# Mutating a minibinder against a DUF1398 domain-containing protein

The target is a DUF1398 domain-containing protein from Mesorhizobium sp. INR15.

Target sequence: MTVVAGALPPIMLSMAFTLEDIDRAHKGVSQATVGDYLKALHGLGVAFYRTHISDGHSDYVDSEGNSLSSAPIHELYEVADHASVEAARLALDAHARGKTDYYAFSRQLADAGVAA

Starting binder: QKNQLSLSFHVFPDEKGKFRIEKPESEKAPILFADMFSEYADYLLGNIENLSDEELDKVAKKIIELMYPYILPPR

In silico complex, binder last:
């Protein structure tokens, strides 16, 4: 019987960033400053992120493919089985004109068949 | 089978701080973007290979502005 004295295996995720770092970068961002936010995420090591329309959670992915996922921000929406480019455009236009908040906008995207 | 759309796209700064955009992941998203950004439609549909760095930055910034509500969900 052999006792192995050594370090525990490394933690599986070796991300350069945390969800707290992303929240800090996100705070106070507006349409005028979203470009600065994207630069801040890049500086944290985020290569890209994806937001899932069905519940609003995001995956933040580094250049090695490691990811962190945020919590859902709304109830589950059913994403329509067949996309409509025209419906997606209308949802984007309505939001740009100030007719919808994010939750109504993302519901309209789900109804238009936009999954992410 | 489902036939859903992905609007996901990659926007990232280059080493000079100018934005670059990779084309959307979904086959249908270029049609939407070309309709919304008609001055860049040939690039978005693949009819022109590349834009200059300044033109790429301008396209990316316009897409960021229009897609802002998608890009920045509340947290």
């Amino acid at each position: 019987m052999t006792v192995v004295a050594g370090a525990l295996p490394p933690i599986m995720l070796s991300m350069a960033f945390t969800l707290e770092d992303i929240d800090r970068a996100h705070k106070g961002v507006s349409q005028a400053t979203v470009g600065d936010y994207l630069k801040a995420l890049h500086g944290l090591g985020v290569a890209f992120y994806r937001t899932h329309i069905s519940d609003g959670h995001s995956d933040y992915v580094d250049s090695e493919g490691n990811s962190l996922s945020s919590a859902p921000i709304h109830e589950l929406y059913e994403v329509a089985d067949h996309a409509s480019v025209e419906a997606a455009r209308l949802a984007l236009d309505a939001h740009a004109r100030g007719k919808t908040d994010y939750y109504a906008f993302s519901r309209q995207l789900a109804d238009a068949g936009v999954a992410a | 089978q489902k036939n859903q759309l992905s609007l996901s796209f990659h926007v990232f700064p280059d080493e000079k701080g100018k934005f670059r955009i990779e084309k959307p992941e979904s086959e249908k998203a270029p049609i939407l973007f070309a309709d919304m950004f008609s001055e860049y439609a040939d690039y978005l549909l693949g009819n022109i290979e590349n834009l200059s760095d300044e033109e790429l930055d301008k396209v990316a910034k316009k897409i960021i502005e229009l897609m802002y509500p998608y890009i920045l969900p509340p947290r």

All structures here are computed, and every verdict on binding comes from a prediction rather than a measurement.

Trial 1. The binder takes glutamine in place of Leu5 and isoleucine in place of Leu7, which is predicted to impair binding severely. Both leucines rest against target Val114 while their backbones hydrogen-bond to the target. The mutant cannot be placed reliably; perhaps polar glutamine or β-branched isoleucine fits this greasy spot poorly.

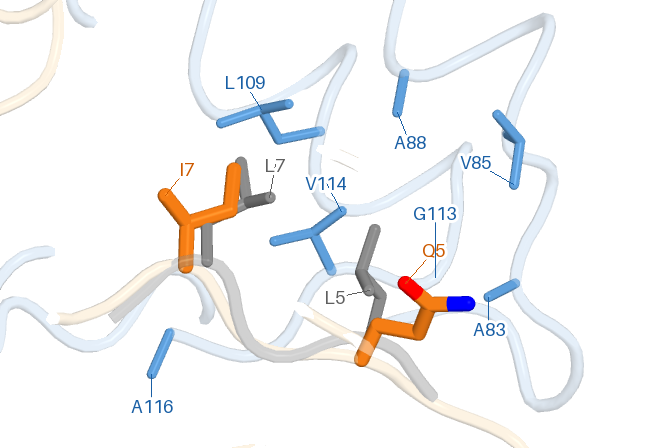
Gln5 and Ile7 near target Val114 and Ala116, with old side chains gray, new ones orange and target residues blue. The close-ups each come from a single predicted structure, whose polar contacts are dashed; the description keeps to bonds found in a majority of the models.

Trial 2. With leucine in place of Gln1 and glutamine in place of Phe19, the binder is far less likely to bind, by the model. Gln1 only grazes the target, whereas Phe19 covers target Gly35, Leu38 and Lys39. No dependable complex emerges, and losing that hydrophobic cover is the likelier cause.

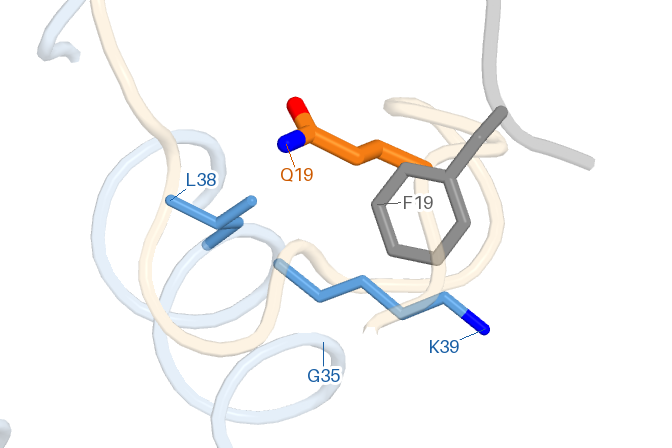
Gln19, overlaid on the earlier pose, with target Gly35, Leu38 and Lys39.

Trial 3. Threonine in place of both Leu32 and Tyr68 is predicted to diminish binding sharply. These helix residues lie against target Val85 and Arg89, and target Ser30, Gln31 and Val34, respectively. The mutant's position is uncertain, but threonine is short and favors helices less.

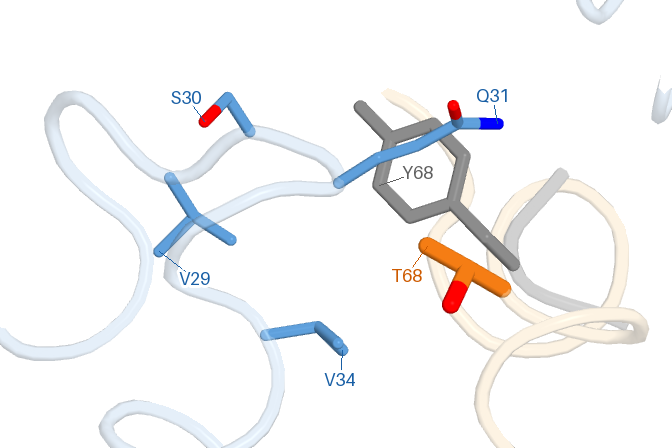
Thr68 with target Ser30, Gln31 and Val34.

Trial 4. Glutamate in place of Ser8, with asparagine in place of Pro69, is predicted to be harmful. Glu8 gains a salt bridge to target Arg50, but Asn69 trades proline's packing on target His95 and Phe105 for a backbone hydrogen bond to that histidine. Losses elsewhere, including binder Leu72's contact with target His26, may help outweigh the new charge pair.

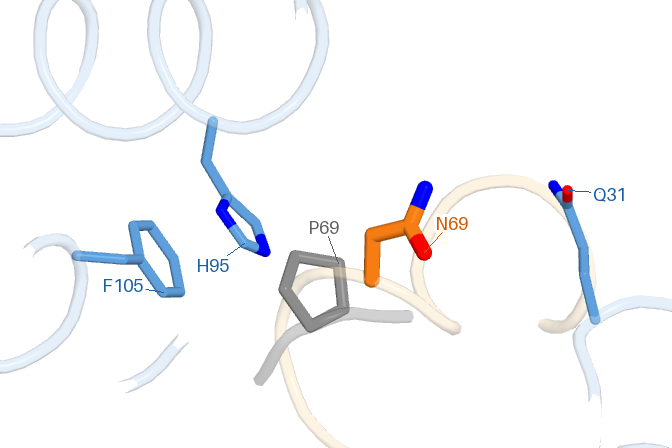
Asn69 with target His95 and Phe105.

Trial 5. Given aspartate in place of Gln1 and proline in place of Ser6, the binder is predicted to bind much more weakly. Neither original residue does more than brush the target, and the mutant has no trustworthy placement. Proline may distort the backbone between the hydrogen-bonded Leu5 and Leu7 of the binder.

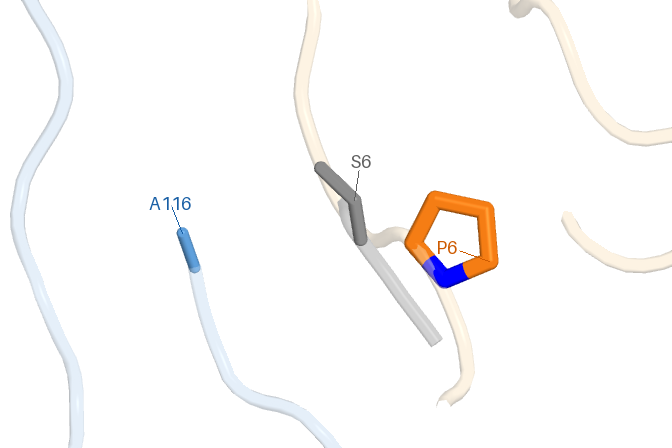
Pro6 with target Ala116.

Trial 6. Aspartate in place of Ser6, proline in place of His10 and lysine in place of Met36 are together predicted to impair binding. His10 lies against target Phe48 and Met36 against target Leu92; the new contacts are uncertain. Proline lacks a backbone NH and could disrupt the strand holding position 10.

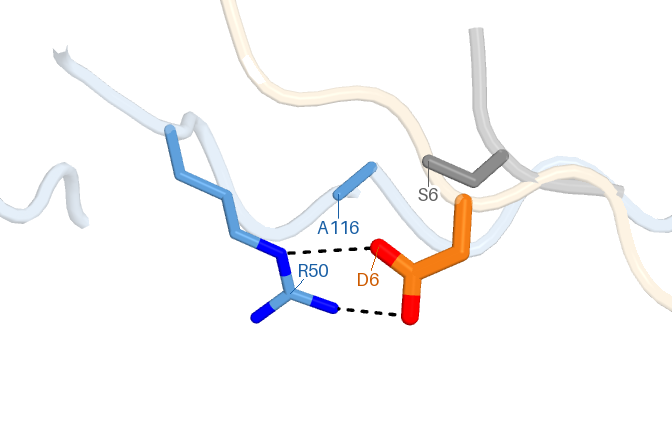
Asp6 with target Arg50 and Ala116.

Trial 7. Leucine in place of Phe19, tyrosine in place of Ile64 and threonine in place of Tyr68 make the design less likely to bind, by the model. Leu19 keeps only target Lys39, Tyr64 shifts from target Leu38 to Val34, and Thr68 loses steady contact. Thinner packing over this target helix plausibly explains the decline.

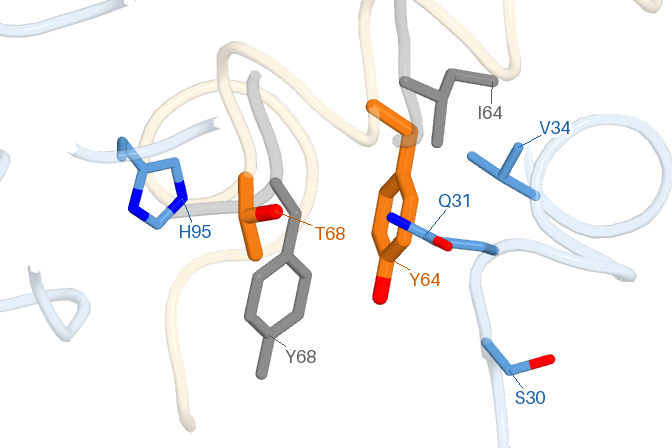
Tyr64 and Thr68 near target Gln31 and Val34, with the old binder overlaid on the new pose.

Trial 8. Serine in place of Gln1 and aspartate in place of Glu65 are predicted to diminish binding. Position 1 stays marginal, and Asp65 retains the backbone hydrogen bond to target Gln31. Binder Lys2 and Asn3 lose their hold on target Asp81, so a looser N-terminus may be responsible.

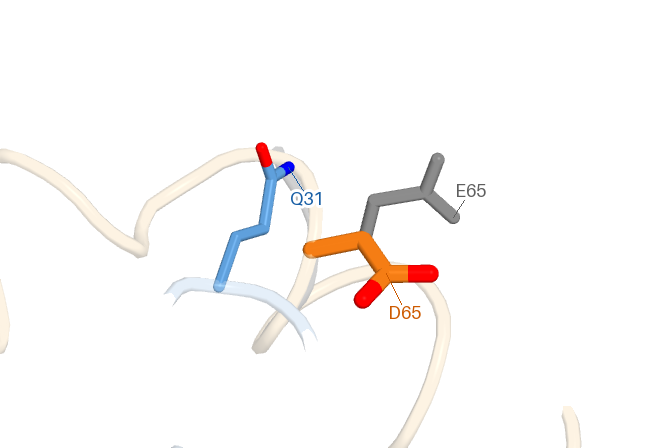
Asp65 with target Gln31.

Trial 9. With phenylalanine in place of Gln4 and valine in place of Arg75, the design is predicted to bind more weakly. Gln4 hydrogen-bonds to the backbone of target Val79 and Ala80, while Arg75 pairs with target Asp23 and hydrogen-bonds to target Tyr60. The mutant's placement is unresolved, but neither nonpolar side chain could supply those bonds.

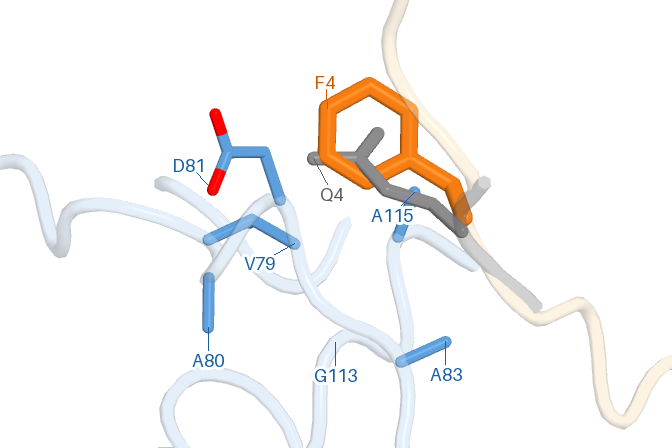
Phe4 with target Val79, Ala80 and Asp81.

Trial 10. Serine in place of Leu5 and tyrosine in place of Phe19 are predicted to be very harmful. No convincing complex forms. Serine offers little to target Val114, and tyrosine may bring an unwelcome hydroxyl near target Leu38.

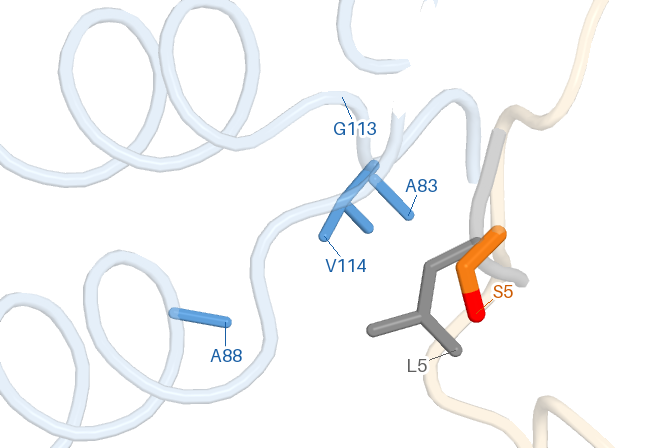
Ser5 with target Gly113 and Val114.

Trial 11. Tyrosine in place of Phe19, phenylalanine in place of Leu32 and aspartate in place of Tyr70 are predicted to impair binding greatly. Tyr70 nestles against target Ile53, Phe105 and Ala116, where burying a charge would be costly. Without a reliable structure, though, the other two mutations remain suspects.

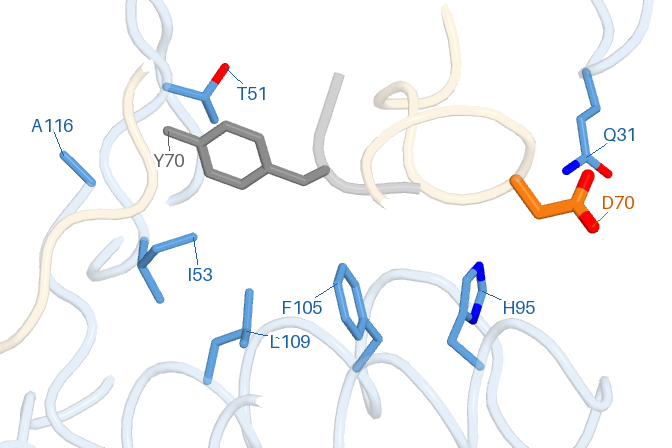
Asp70, overlaid on the earlier pose, with target Ile53, Phe105 and Ala116.

Trial 12. Isoleucine in place of Phe19 and tyrosine in place of Arg75 leave the binder less likely to bind, by the model. Its placement is doubtful. Isoleucine lacks the flat ring that covers target Gly35, and tyrosine cannot form the salt bridge to target Asp23.

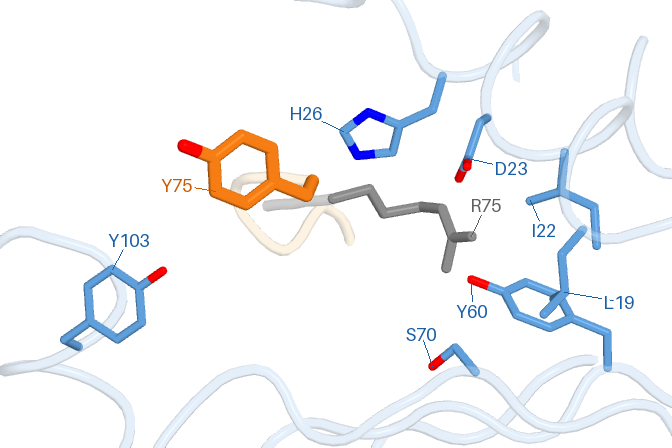
Tyr75 with target Asp23, His26 and Tyr60.

Trial 13. Phenylalanine in place of Leu44, with isoleucine in place of Leu72, is predicted to improve binding. Position 44 stays off the interface. Ile72 keeps target His26 and Tyr37 and exchanges target Val29 for Val34, while binder Pro69 loses its packing on target His95 and Phe105. Isoleucine may fit its pocket better, or Phe44 may act through the binder's fold. Both pass into the current lead.

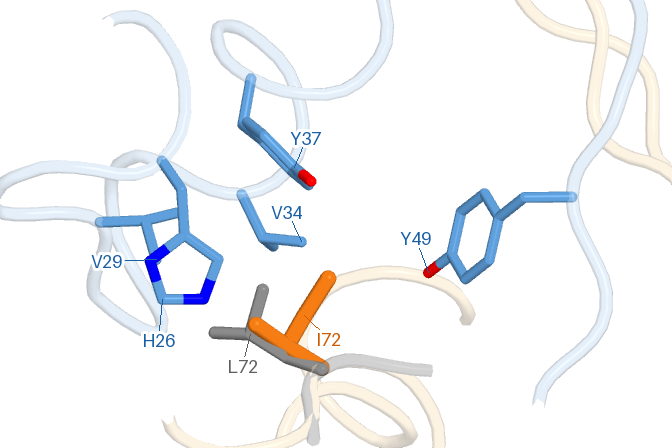
Ile72 with target His26, Val29, Val34 and Tyr37.

Trial 14. Aspartate in place of both Phe19 and Tyr70 is predicted to diminish binding drastically. In the current lead, Tyr70 lies against target Leu92, His95 and Phe105 and hydrogen-bonds to that leucine's backbone. The mutant finds no credible position, probably because small charged groups suit neither largely hydrophobic site.

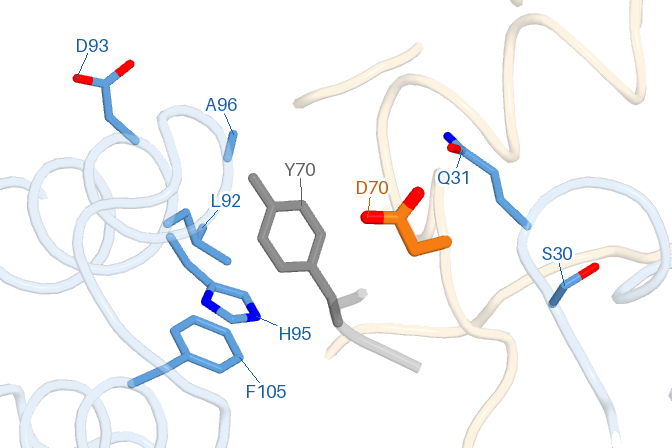
Asp70, overlaid on the earlier pose, with target Leu92, His95 and Phe105.

Trial 15. Carrying leucine in place of Phe19 and phenylalanine in place of Tyr68, the binder is predicted to bind far more weakly. Leu19 merely skims target Gly35 and Leu38. Phe68, lacking the hydroxyl, loses the hydrogen bond to target Val29's backbone, along with contact to target Val34. Either loss could matter.

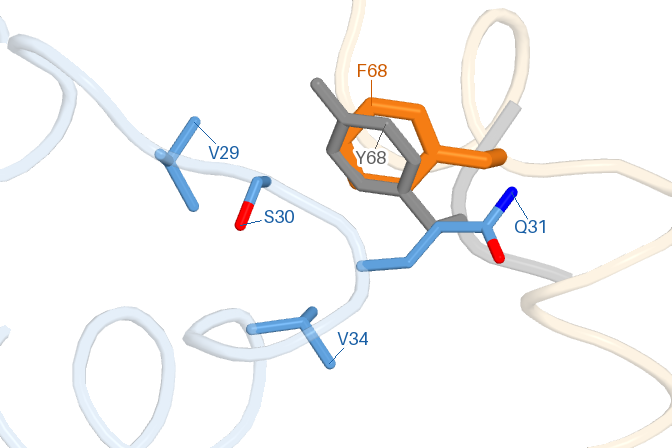
Phe68 with target Val29, Ser30, Gln31 and Val34.

Trial 16. Isoleucine in place of Met36 and leucine in place of Tyr68 are predicted to be very harmful. Ile36 preserves methionine's contacts with target Arg89 and Leu92. Leu68 reaches only target Val34, giving up target Val29, Ser30 and Gln31, which makes it the likelier culprit.

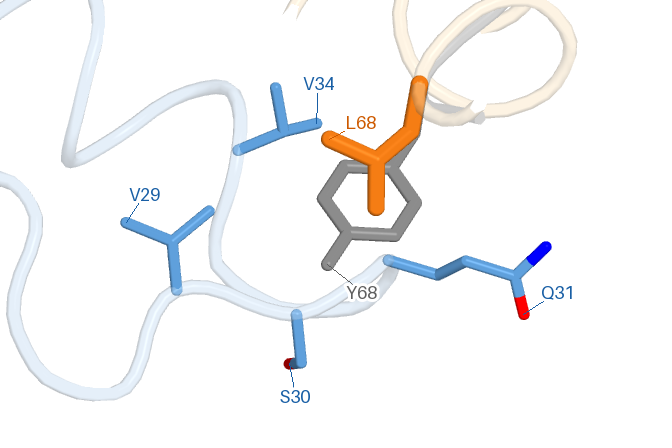
Leu68 with target Val29, Ser30, Gln31 and Val34.

Trial 17. Aspartate in place of both Ser6 and Ser26 is predicted to boost binding. Position 6, formerly just brushing target Ala116, now forms a salt bridge with target Arg50; position 26 makes no steady contact. The bridge is a plausible reason, suggesting that trial 6 suffered from its other mutations. Both aspartates join the current lead.

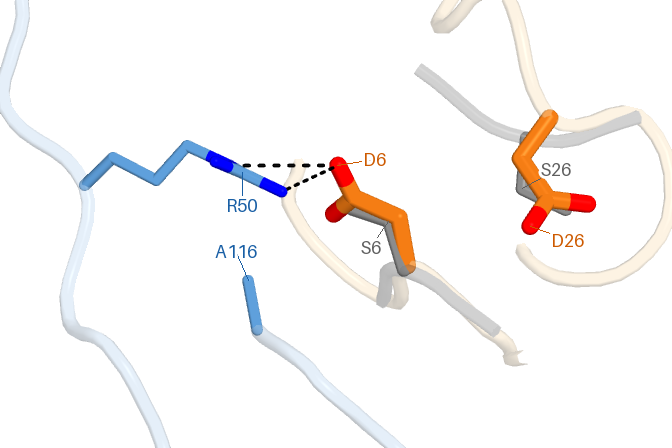
Asp6 and Asp26, with target Arg50 and Ala116.

Trial 18. Alanine in place of Pro30 and lysine in place of both Met36 and Glu65 are predicted to be helpful. Ala30 stays off the interface, and Lys65 keeps the backbone bond to target Gln31. Lys36 retains packing on target Arg89 and Leu92 and adds a salt bridge to target Asp93, which may offset repulsion from that arginine. All three are carried forward, leaving Pro10 the chief suspect in trial 6.

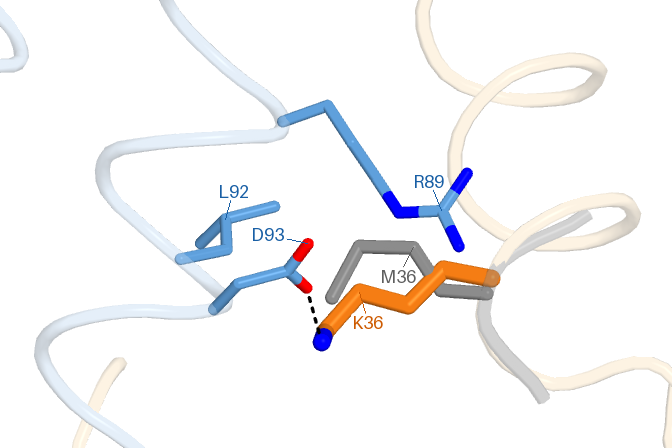
Lys36 with target Arg89, Leu92 and Asp93.

Trial 19. Arginine in place of Ser8 and histidine in place of Tyr68 are predicted to impair binding. Arg8 swaps a hydrogen bond to target Arg50 for a like-charge encounter, and binder Asp6 loses its bridge there. His68 keeps tyrosine's packing but not its bond to target Val29. Both changes may contribute.

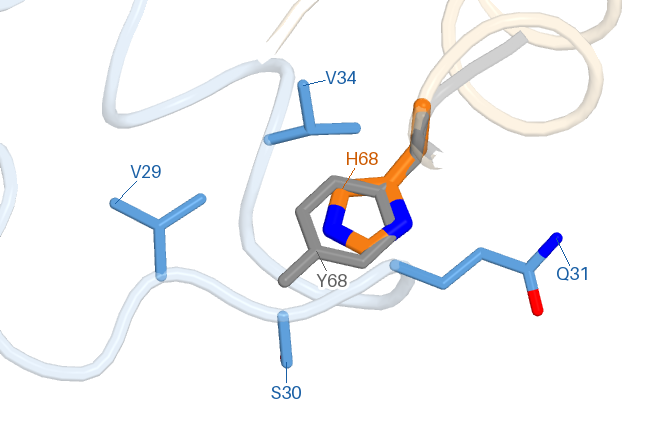
His68 with target Val29, Ser30, Gln31 and Val34.

The best design overall comes from trial 18 and is predicted to bind much more tightly than the starting binder. It carries Asp6, Asp26, Ala30, Lys36, Phe44, Lys65 and Ile72.

Final binder: QKNQLDLSFHVFPDEKGKFRIEKPEDEKAAILFADKFSEYADYFLGNIENLSDEELDKVAKKIIKLMYPYIIPPR

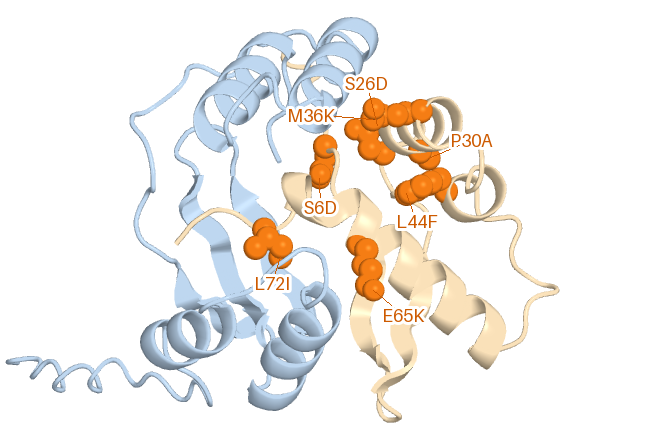
The final complex, with the target pale blue, the binder pale orange and side chains that differ from the start as orange spheres.

Since mutations always come in groups, the preferences of single positions are inferences. The predictions favor an extended binder N-terminus, with Gln4 bonding to the target backbone and Leu5 and Leu7 against target Val114. They favor binder Phe19 over target Gly35 and Leu38, and Tyr68 beside target Val29 to Val34; every design replacing either ring fares worse. Binder Tyr70 supplies an aromatic face for target Leu92 and Phe105, and Ile72 a branched hydrocarbon for target Val34 and Tyr37.

Around this packing, the predictions favor complementary charges: binder Asp6 with target Arg50, binder Lys36 with target Asp93, and binder Arg75 with target Asp23. They disfavor small or charged replacements for the aromatic anchors, polar residues at binder position 5, proline at positions 6 or 10, and positive charge beside target Arg50.